# Mutating a minibinder against a Xanthomonas aldolase

Our target was the putative 4-hydroxy-4-methyl-2-oxoglutarate aldolase of Xanthomonas campestris pv. campestris: MTWTTPDLCDRFPEVAVAEPLFRHFGGRTTFSGPIATVRCVEDNSRIRELASTPGDGRVLVVDGQGSLRHALFGDQIGAQAVANGWAGVLIHGCVRDVEILAGLPLGVLALAACPRRTERRDLGDVDVPVNFAGVAFVPGHWLYADANGVVVAAAPLSLEVVGMEH

We began with this 93-residue minibinder: GIDLSKLSDEEFERLAGYFVALAIFIRKGEMKKKDIEQIKDRLVNLLRKRFPEYSYEEAEKFVEELQKIFLEKYPGIPIFKFAKDFLEEIKNN

The predicted pose of the binder on its target:
Amino acid sequence: MTWTTPDLCDRFPEVAVAEPLFRHFGGRTTFSGPIATVRCVEDNSRIRELASTPGDGRVLVVDGQGSLRHALFGDQIGAQAVANGWAGVLIHGCVRDVEILAGLPLGVLALAACPRRTERRDLGDVDVPVNFAGVAFVPGHWLYADANGVVVAAAPLSLEVVGMEH
Amino acid sequence: GIDLSKLSDEEFERLAGYFVALAIFIRKGEMKKKDIEQIKDRLVNLLRKRFPEYSYEEAEKFVEELQKIFLEKYPGIPIFKFAKDFLEEIKNN
Repeated sequence: MTWTTPDLCDRFPEVAVAEPLFRHFGGRTTFSGPIATVRCVEDNSRIRELASTPGDGRVLVVDGQGSLRHALFGDQIGAQAVANGWAGVLIHGCVRDVEILAGLPLGVLALAACPRRTERRDLGDVDVPVNFAGVAFVPGHWLYADANGVVVAAAPLSLEVVGMEH
Repeated sequence: GIDLSKLSDEEFERLAGYFVALAIFIRKGEMKKKDIEQIKDRLVNLLRKRFPEYSYEEAEKFVEELQKIFLEKYPGIPIFKFAKDFLEEIKNN
């Protein structure tokens, strides 16, 4: 990896920095890509649907309204995300099957683990801007994450400039 | 046969992800056959992109045979490391 989120903040002061609410559950702690979005309320139907489509290196950003009562994401959806080429997920909500998620080559950021799965009532919105952790997540914008946190930019950042700085 | 050593690291990881996804769905019994077939179809086409000399049927049989052997070798809870280790063995043989 040729970048860190602190270096991105130093080089590109206009990036938005997410509040430090999330824990890493995936096997990749550094990941980046264009944003795809879901907004839902204790229903993972749209998450399952999008994870089943080609990811093309995107990061799936889910505004689950911060609910701690149900998991939106687990081993089945995580394995599909890997198989379909997603770089990672950022979930304003909970995940489960964390021992399996930790072994996947996938970024997984979420508030916490919760063993109870949400219902699937065919609800939720895709491709809408979502807002949480003090940041707007807009489809097609870019997300960069590592152990230090999450930054968002309106366009891909020029990474060769960052990798040359020590 | 299909030479897995020619896959990029990304393609290899996606193949391992497919095997884990399929094994989880088979063992848990929660997935519709349609969803299983969709995952398999995408993986077959991923292999055919790198190995265009193989027909869909030939690549499909390769995937199905490997998946059968994988599930016999790893009868417990499927994890990504097992899928990766299995495919490494196939690559080296």

Picture the site on the target as a helical face, with small, nonpolar A79, V82 and A83 set among polar D75, Q76, Q80 and N84. Nearby lay a nonpolar patch around G103, L104 and P105, while R28 and R48 offered positive charges. All the structures and binding changes here were computed, and none was measured.

## G to Y at position 17, M to N at position 31

Binder G17, in helix 1, grazed target A79, V82 and A83, and binder M31, in a loop, grazed target Q80. With tyrosine and asparagine there, computed binding fell sharply.

No reliable pose emerged. Tyrosine may have been too bulky, but the two effects could not be separated.

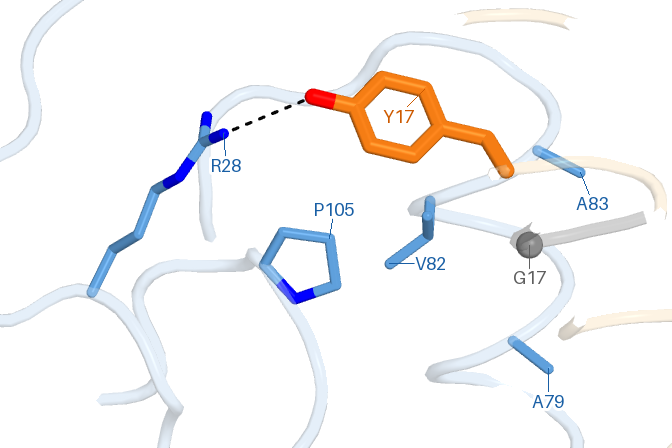
G to Y at position 17, with the old residue gray, the new one orange, and target R28, A79, V82, A83 and P105 blue. The close-ups each come from a single predicted structure, whose polar contacts are dashed; only those that persist from model to model count as bonds in the text.

## I to K at position 39, F to L at position 80

Binder I39, in helix 2, rested against target Q80, and binder F80, in helix 4, against target L104 and P105. Substituting lysine and leucine was predicted to weaken binding greatly.

The binder could not be placed with confidence, perhaps because both mutations disturbed nonpolar packing.

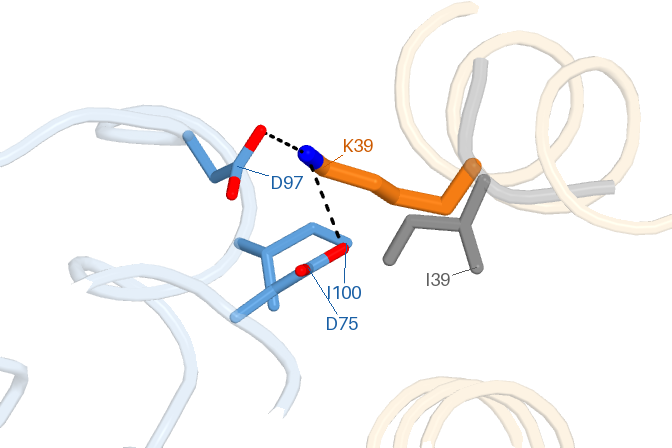
I to K at position 39, with the old binder overlaid on the new pose, and target D75, D97 and I100.

## G to K at position 17, K to Y at position 32, I to N at position 79

Here lysine replaced the binder's lightly touching G17, while tyrosine and asparagine replaced its loop residues K32 and I79, which had no steady target contact. This variant far outperformed the start in silico and became the best design so far.

The pose shifted. Binder K17 lay against target V82 and P105, despite the like charge of target R28 nearby. Binder Y32 met target Q76, and binder N79 met target G103. Along helix 1, Y18, I24 and F25 found new packing, while E13, R14 and I24 gave up earlier contacts. Engaging the loops plausibly helped, though no single mutation could take the credit.

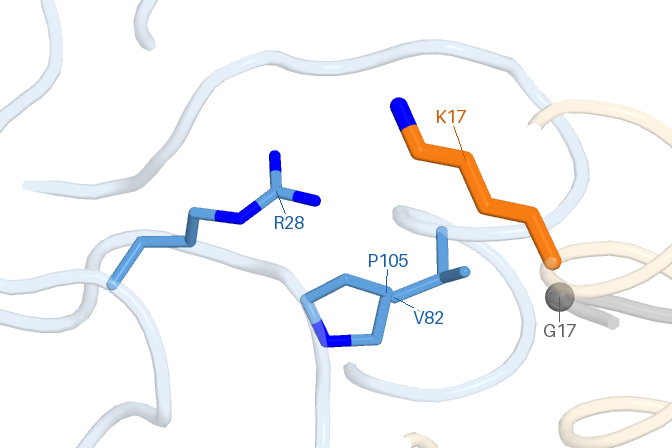
G to K at position 17, with the old binder overlaid on the new pose, and target R28, V82 and P105.

## F to V at position 25

Binder F25 now covered target Q76, A79 and Q80. When it became valine, computed binding went down.

Valine only brushed target Q76 and A79. It was probably too short, and new contacts from binder I24 and D35 did not compensate.

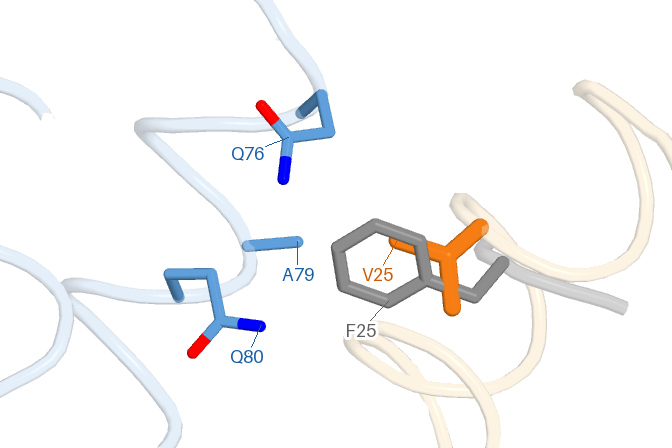
F to V at position 25, with target Q76, A79 and Q80.

## F to I at position 25, I to F at position 39

This variant swapped the binder's F25, on that same patch, with its I39, which now touched target A83. The exchange was predicted to destabilize the complex severely.

With no dependable pose, we could only guess that a ring at position 39 crowded the interface.

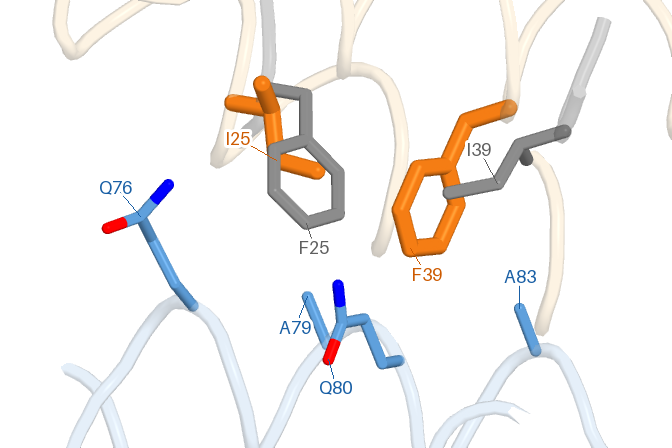
I to F at position 39 and F to I at position 25, with target Q76, A79, Q80 and A83.

## A to F at position 21, R to F at position 42

Binder A21 sat against target A79, and binder R42, in helix 2, hydrogen-bonded to target N84. With phenylalanine at both, the variant badly underperformed in silico.

Its placement was uncertain. A ring may not have fitted at position 21, and one at 42 could not supply arginine's hydrogen bond.

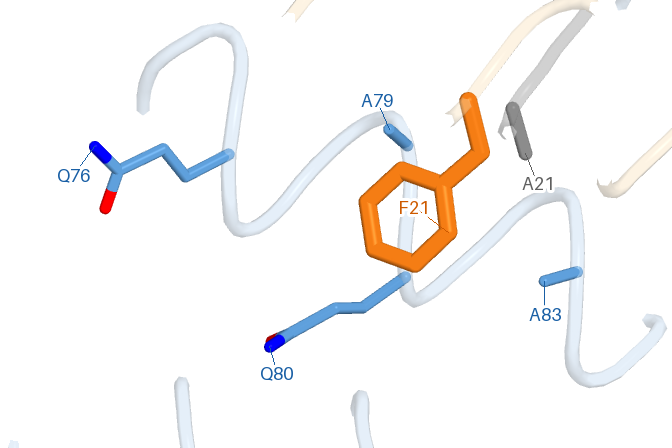
A to F at position 21, with target Q76, A79, Q80 and A83.

## V to L at position 20

Binder V20, in helix 1, scarcely reached target P105. Leucine was predicted to strengthen binding, and it was carried forward.

L20 settled against target L104, which binder I24 no longer touched. The longer side chain probably suited this nonpolar patch, and leucine also favors helices more than valine does.

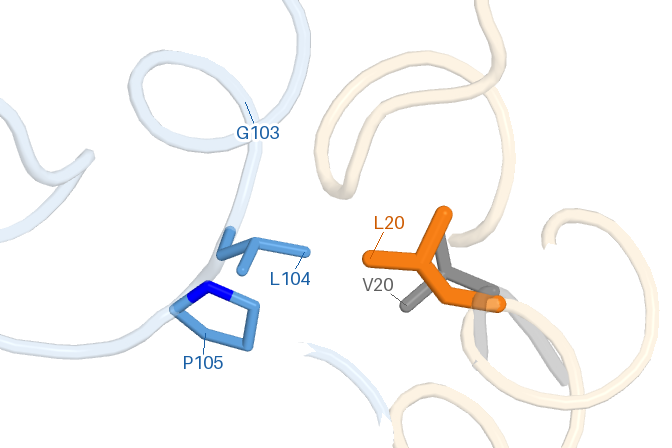
V to L at position 20, with target G103, L104 and P105.

## M to E at position 31, R to K at position 42

By now binder M31 had no lasting target contact, while binder R42 still bonded to target N84. Computed binding went up with glutamate and lysine, and both joined the best design so far.

Binder E31 made no steady contact either, and K42 kept the hydrogen bond, so the contacts did not explain the gain.

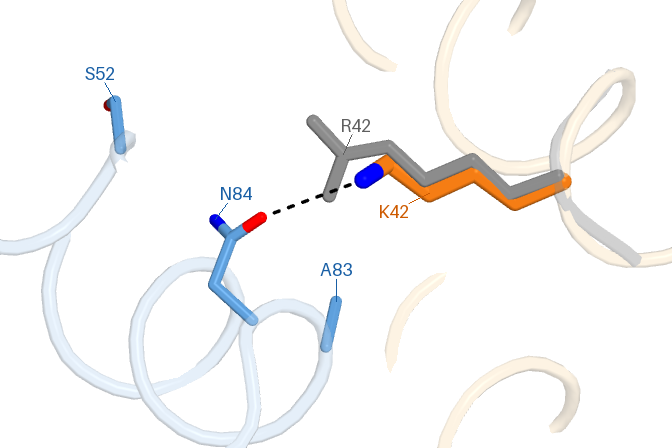
R to K at position 42, with target S52, A83 and N84.

## L to F at position 20, F to I at position 25

Binder L20 leaned on target L104, and binder F25 on target Q76, A79 and Q80. Enlarging the first and shrinking the second left computed binding about level, and neither mutation was kept.

Binder F20 spread across target G103, L104 and P105, while binder I25 held target A79 and Q80 but lost Q76. Gains and losses may have cancelled. Isoleucine's acceptability here also cast suspicion on binder F39 in the earlier swap, although the backgrounds differed.

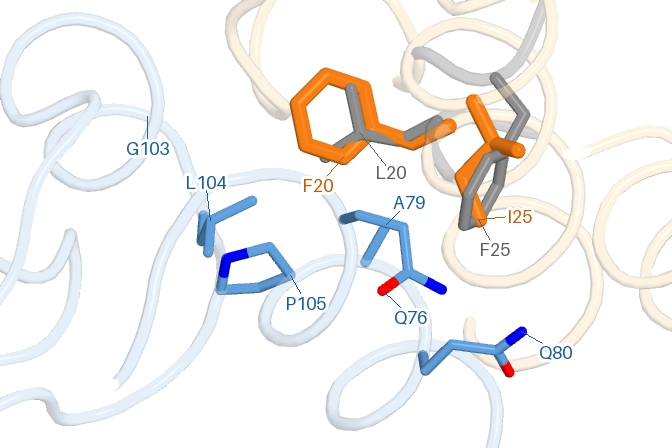
F to I at position 25 and L to F at position 20, with target Q76, A79, Q80, G103, L104 and P105.

## Y to K at position 18, D to Y at position 35

Binder Y18 touched target A83, and binder D35, in helix 2, hydrogen-bonded to target Q80. With lysine and tyrosine, the variant roughly tied the best design so far in silico and was set aside.

Binder K18 stayed against target A83 and hydrogen-bonded to its backbone. Binder Y35 lay on target Q80 and hydrogen-bonded to target R48. These were apparently comparable ways of engaging the surface.

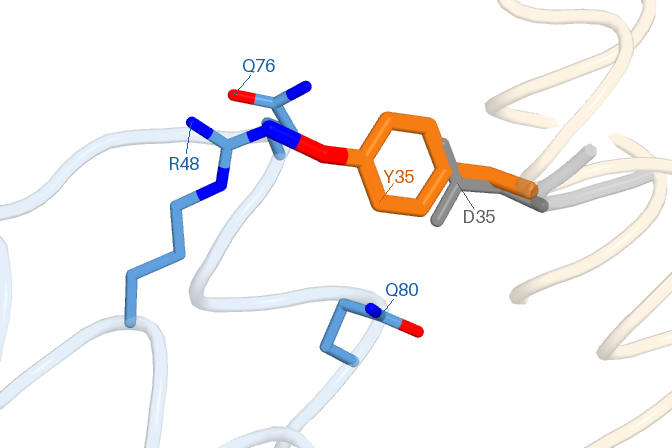
D to Y at position 35, with target R48, Q76 and Q80.

## K to A at position 17

Recall that binder K17 lay on target V82 and P105, close to target R28. Trimming it to alanine made little difference to predicted binding, so lysine stayed.

Alanine only skimmed target V82 and P105, and binder E13 lost its salt bridge to target R28. Relief from charge repulsion may have offset those losses.

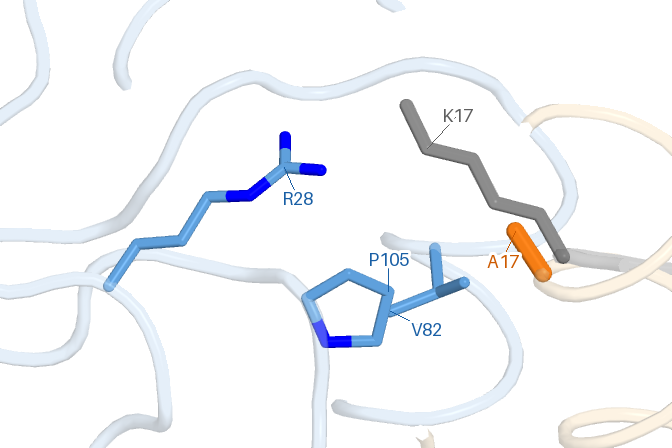
K to A at position 17, with target R28, V82 and P105.

## L to F at position 20, F to I at position 25, F to G at position 80

The earlier pair at positions 20 and 25 returned, along with glycine for binder F80, which rested on target P105 and shared a backbone hydrogen bond with target G103. Computed binding dropped steeply.

No credible pose remained. Because the pair alone had been neutral, the comparison pointed to position 80. Glycine probably removed important packing and may have loosened helix 4.

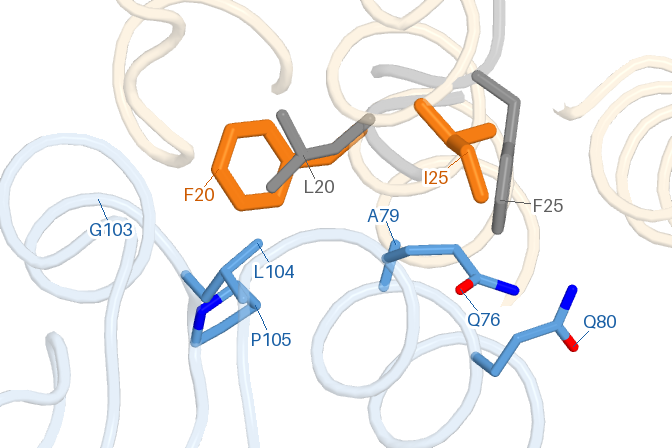
L to F at position 20 and F to I at position 25, with target Q76, A79, Q80, G103, L104 and P105.

## K to R at position 42, N to I at position 79, F to Y at position 80

Binder K42, bonded to target N84, and binder N79, against target G103, reverted to their starting residues. Binder F80, on target G103 and P105, gained a hydroxyl. Together these mutations were predicted to weaken binding greatly.

All three positions kept their contacts, leaving the drop unexplained. Burying that hydroxyl could have been costly, but the reversions might also have mattered.

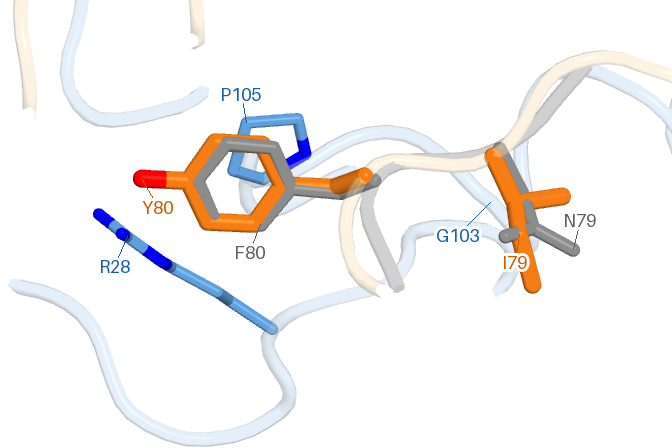
F to Y at position 80 and N to I at position 79, with target R28, G103 and P105.

## Y to I at position 18, F to Y at position 62

Binder Y18 lay against target A83, whereas binder F62, in helix 3, had no persistent target contact. Isoleucine and tyrosine were predicted to stabilize the complex, and both were kept.

Binder I18 hardly touched target A83, and binder Y62 stayed unengaged. However, binder A21 gained target A83, and binder K28 and Y32 added contacts with target Q76, while binder I77 left target E99. The benefit may have come indirectly, through better seating of helix 1.

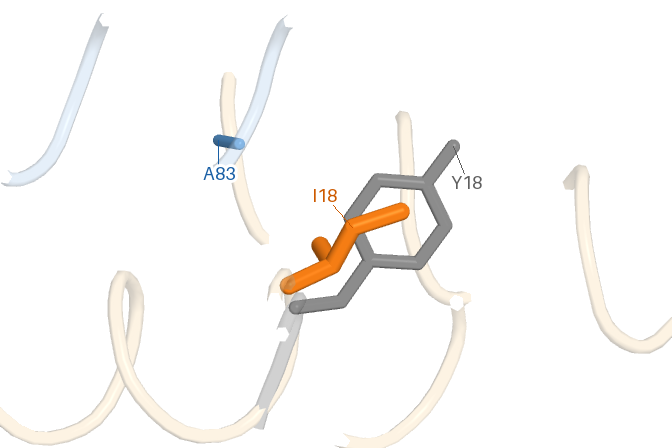
Y to I at position 18, with target A83.

## A to T at position 21, D to T at position 35

Binder A21 nestled against target A79 and A83, while binder D35 now formed a salt bridge with target R48 and a hydrogen bond with target Q80. The double threonine variant underperformed in silico.

Binder T21 kept its packing and hydrogen-bonded to the backbone of target A79, but binder T35 merely grazed target Q80. Binder F25 and K28 also lost packing on target A79 and D75, respectively. The missing charge, extra bulk at position 21, or both could have been responsible.

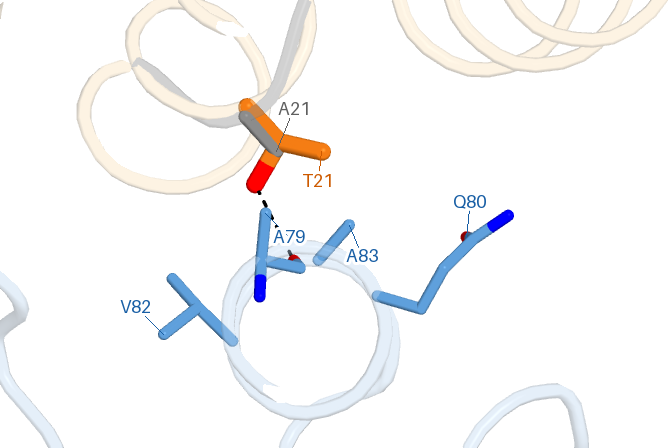
A to T at position 21, with target A79, Q80, V82 and A83.

## The resulting design and what the predictions favored

The overall best carried K17, I18, L20, E31, Y32, K42, Y62 and N79, and far outperformed the start in silico: GIDLSKLSDEEFERLAKIFLALAIFIRKGEEYKKDIEQIKDKLVNLLRKRFPEYSYEEAEKYVEELQKIFLEKYPGIPNFKFAKDFLEEIKNN

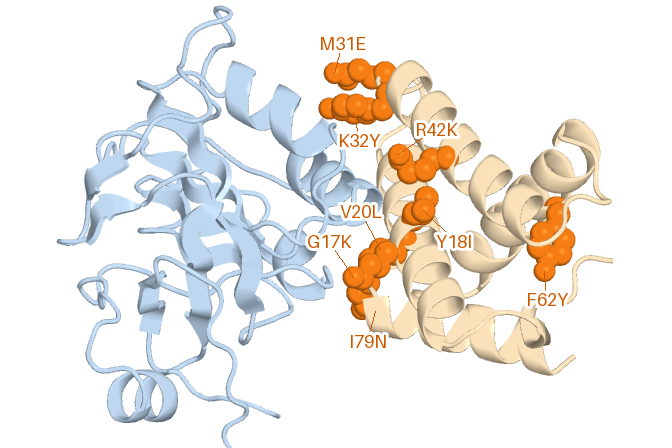
The whole final complex, with the target pale blue, the binder pale orange, and side chains that differ from the start as orange spheres.

So what did this target want? The predictions favored a nonpolar helix face over target A79, A83 and L104, with a small residue at binder position 21, a large hydrophobe at 25 and leucine's reach at 20. They also favored binder F80 against target P105, with binder N79 beside target G103.

Around that core, the modelled interface paired binder E13 and D35 with target R28 and R48, and binder K28 with target D75. Binder Y32 and K42 hydrogen-bonded to target Q76 and N84. Binder position 17 accepted lysine or alanine.

Within the binder, the predictions argued most directly against valine at 25 and glycine at 80. More tentatively, since these came with other mutations, they disfavored aromatic rings at 17, 21, 39 and 42, and leucine or tyrosine at 80.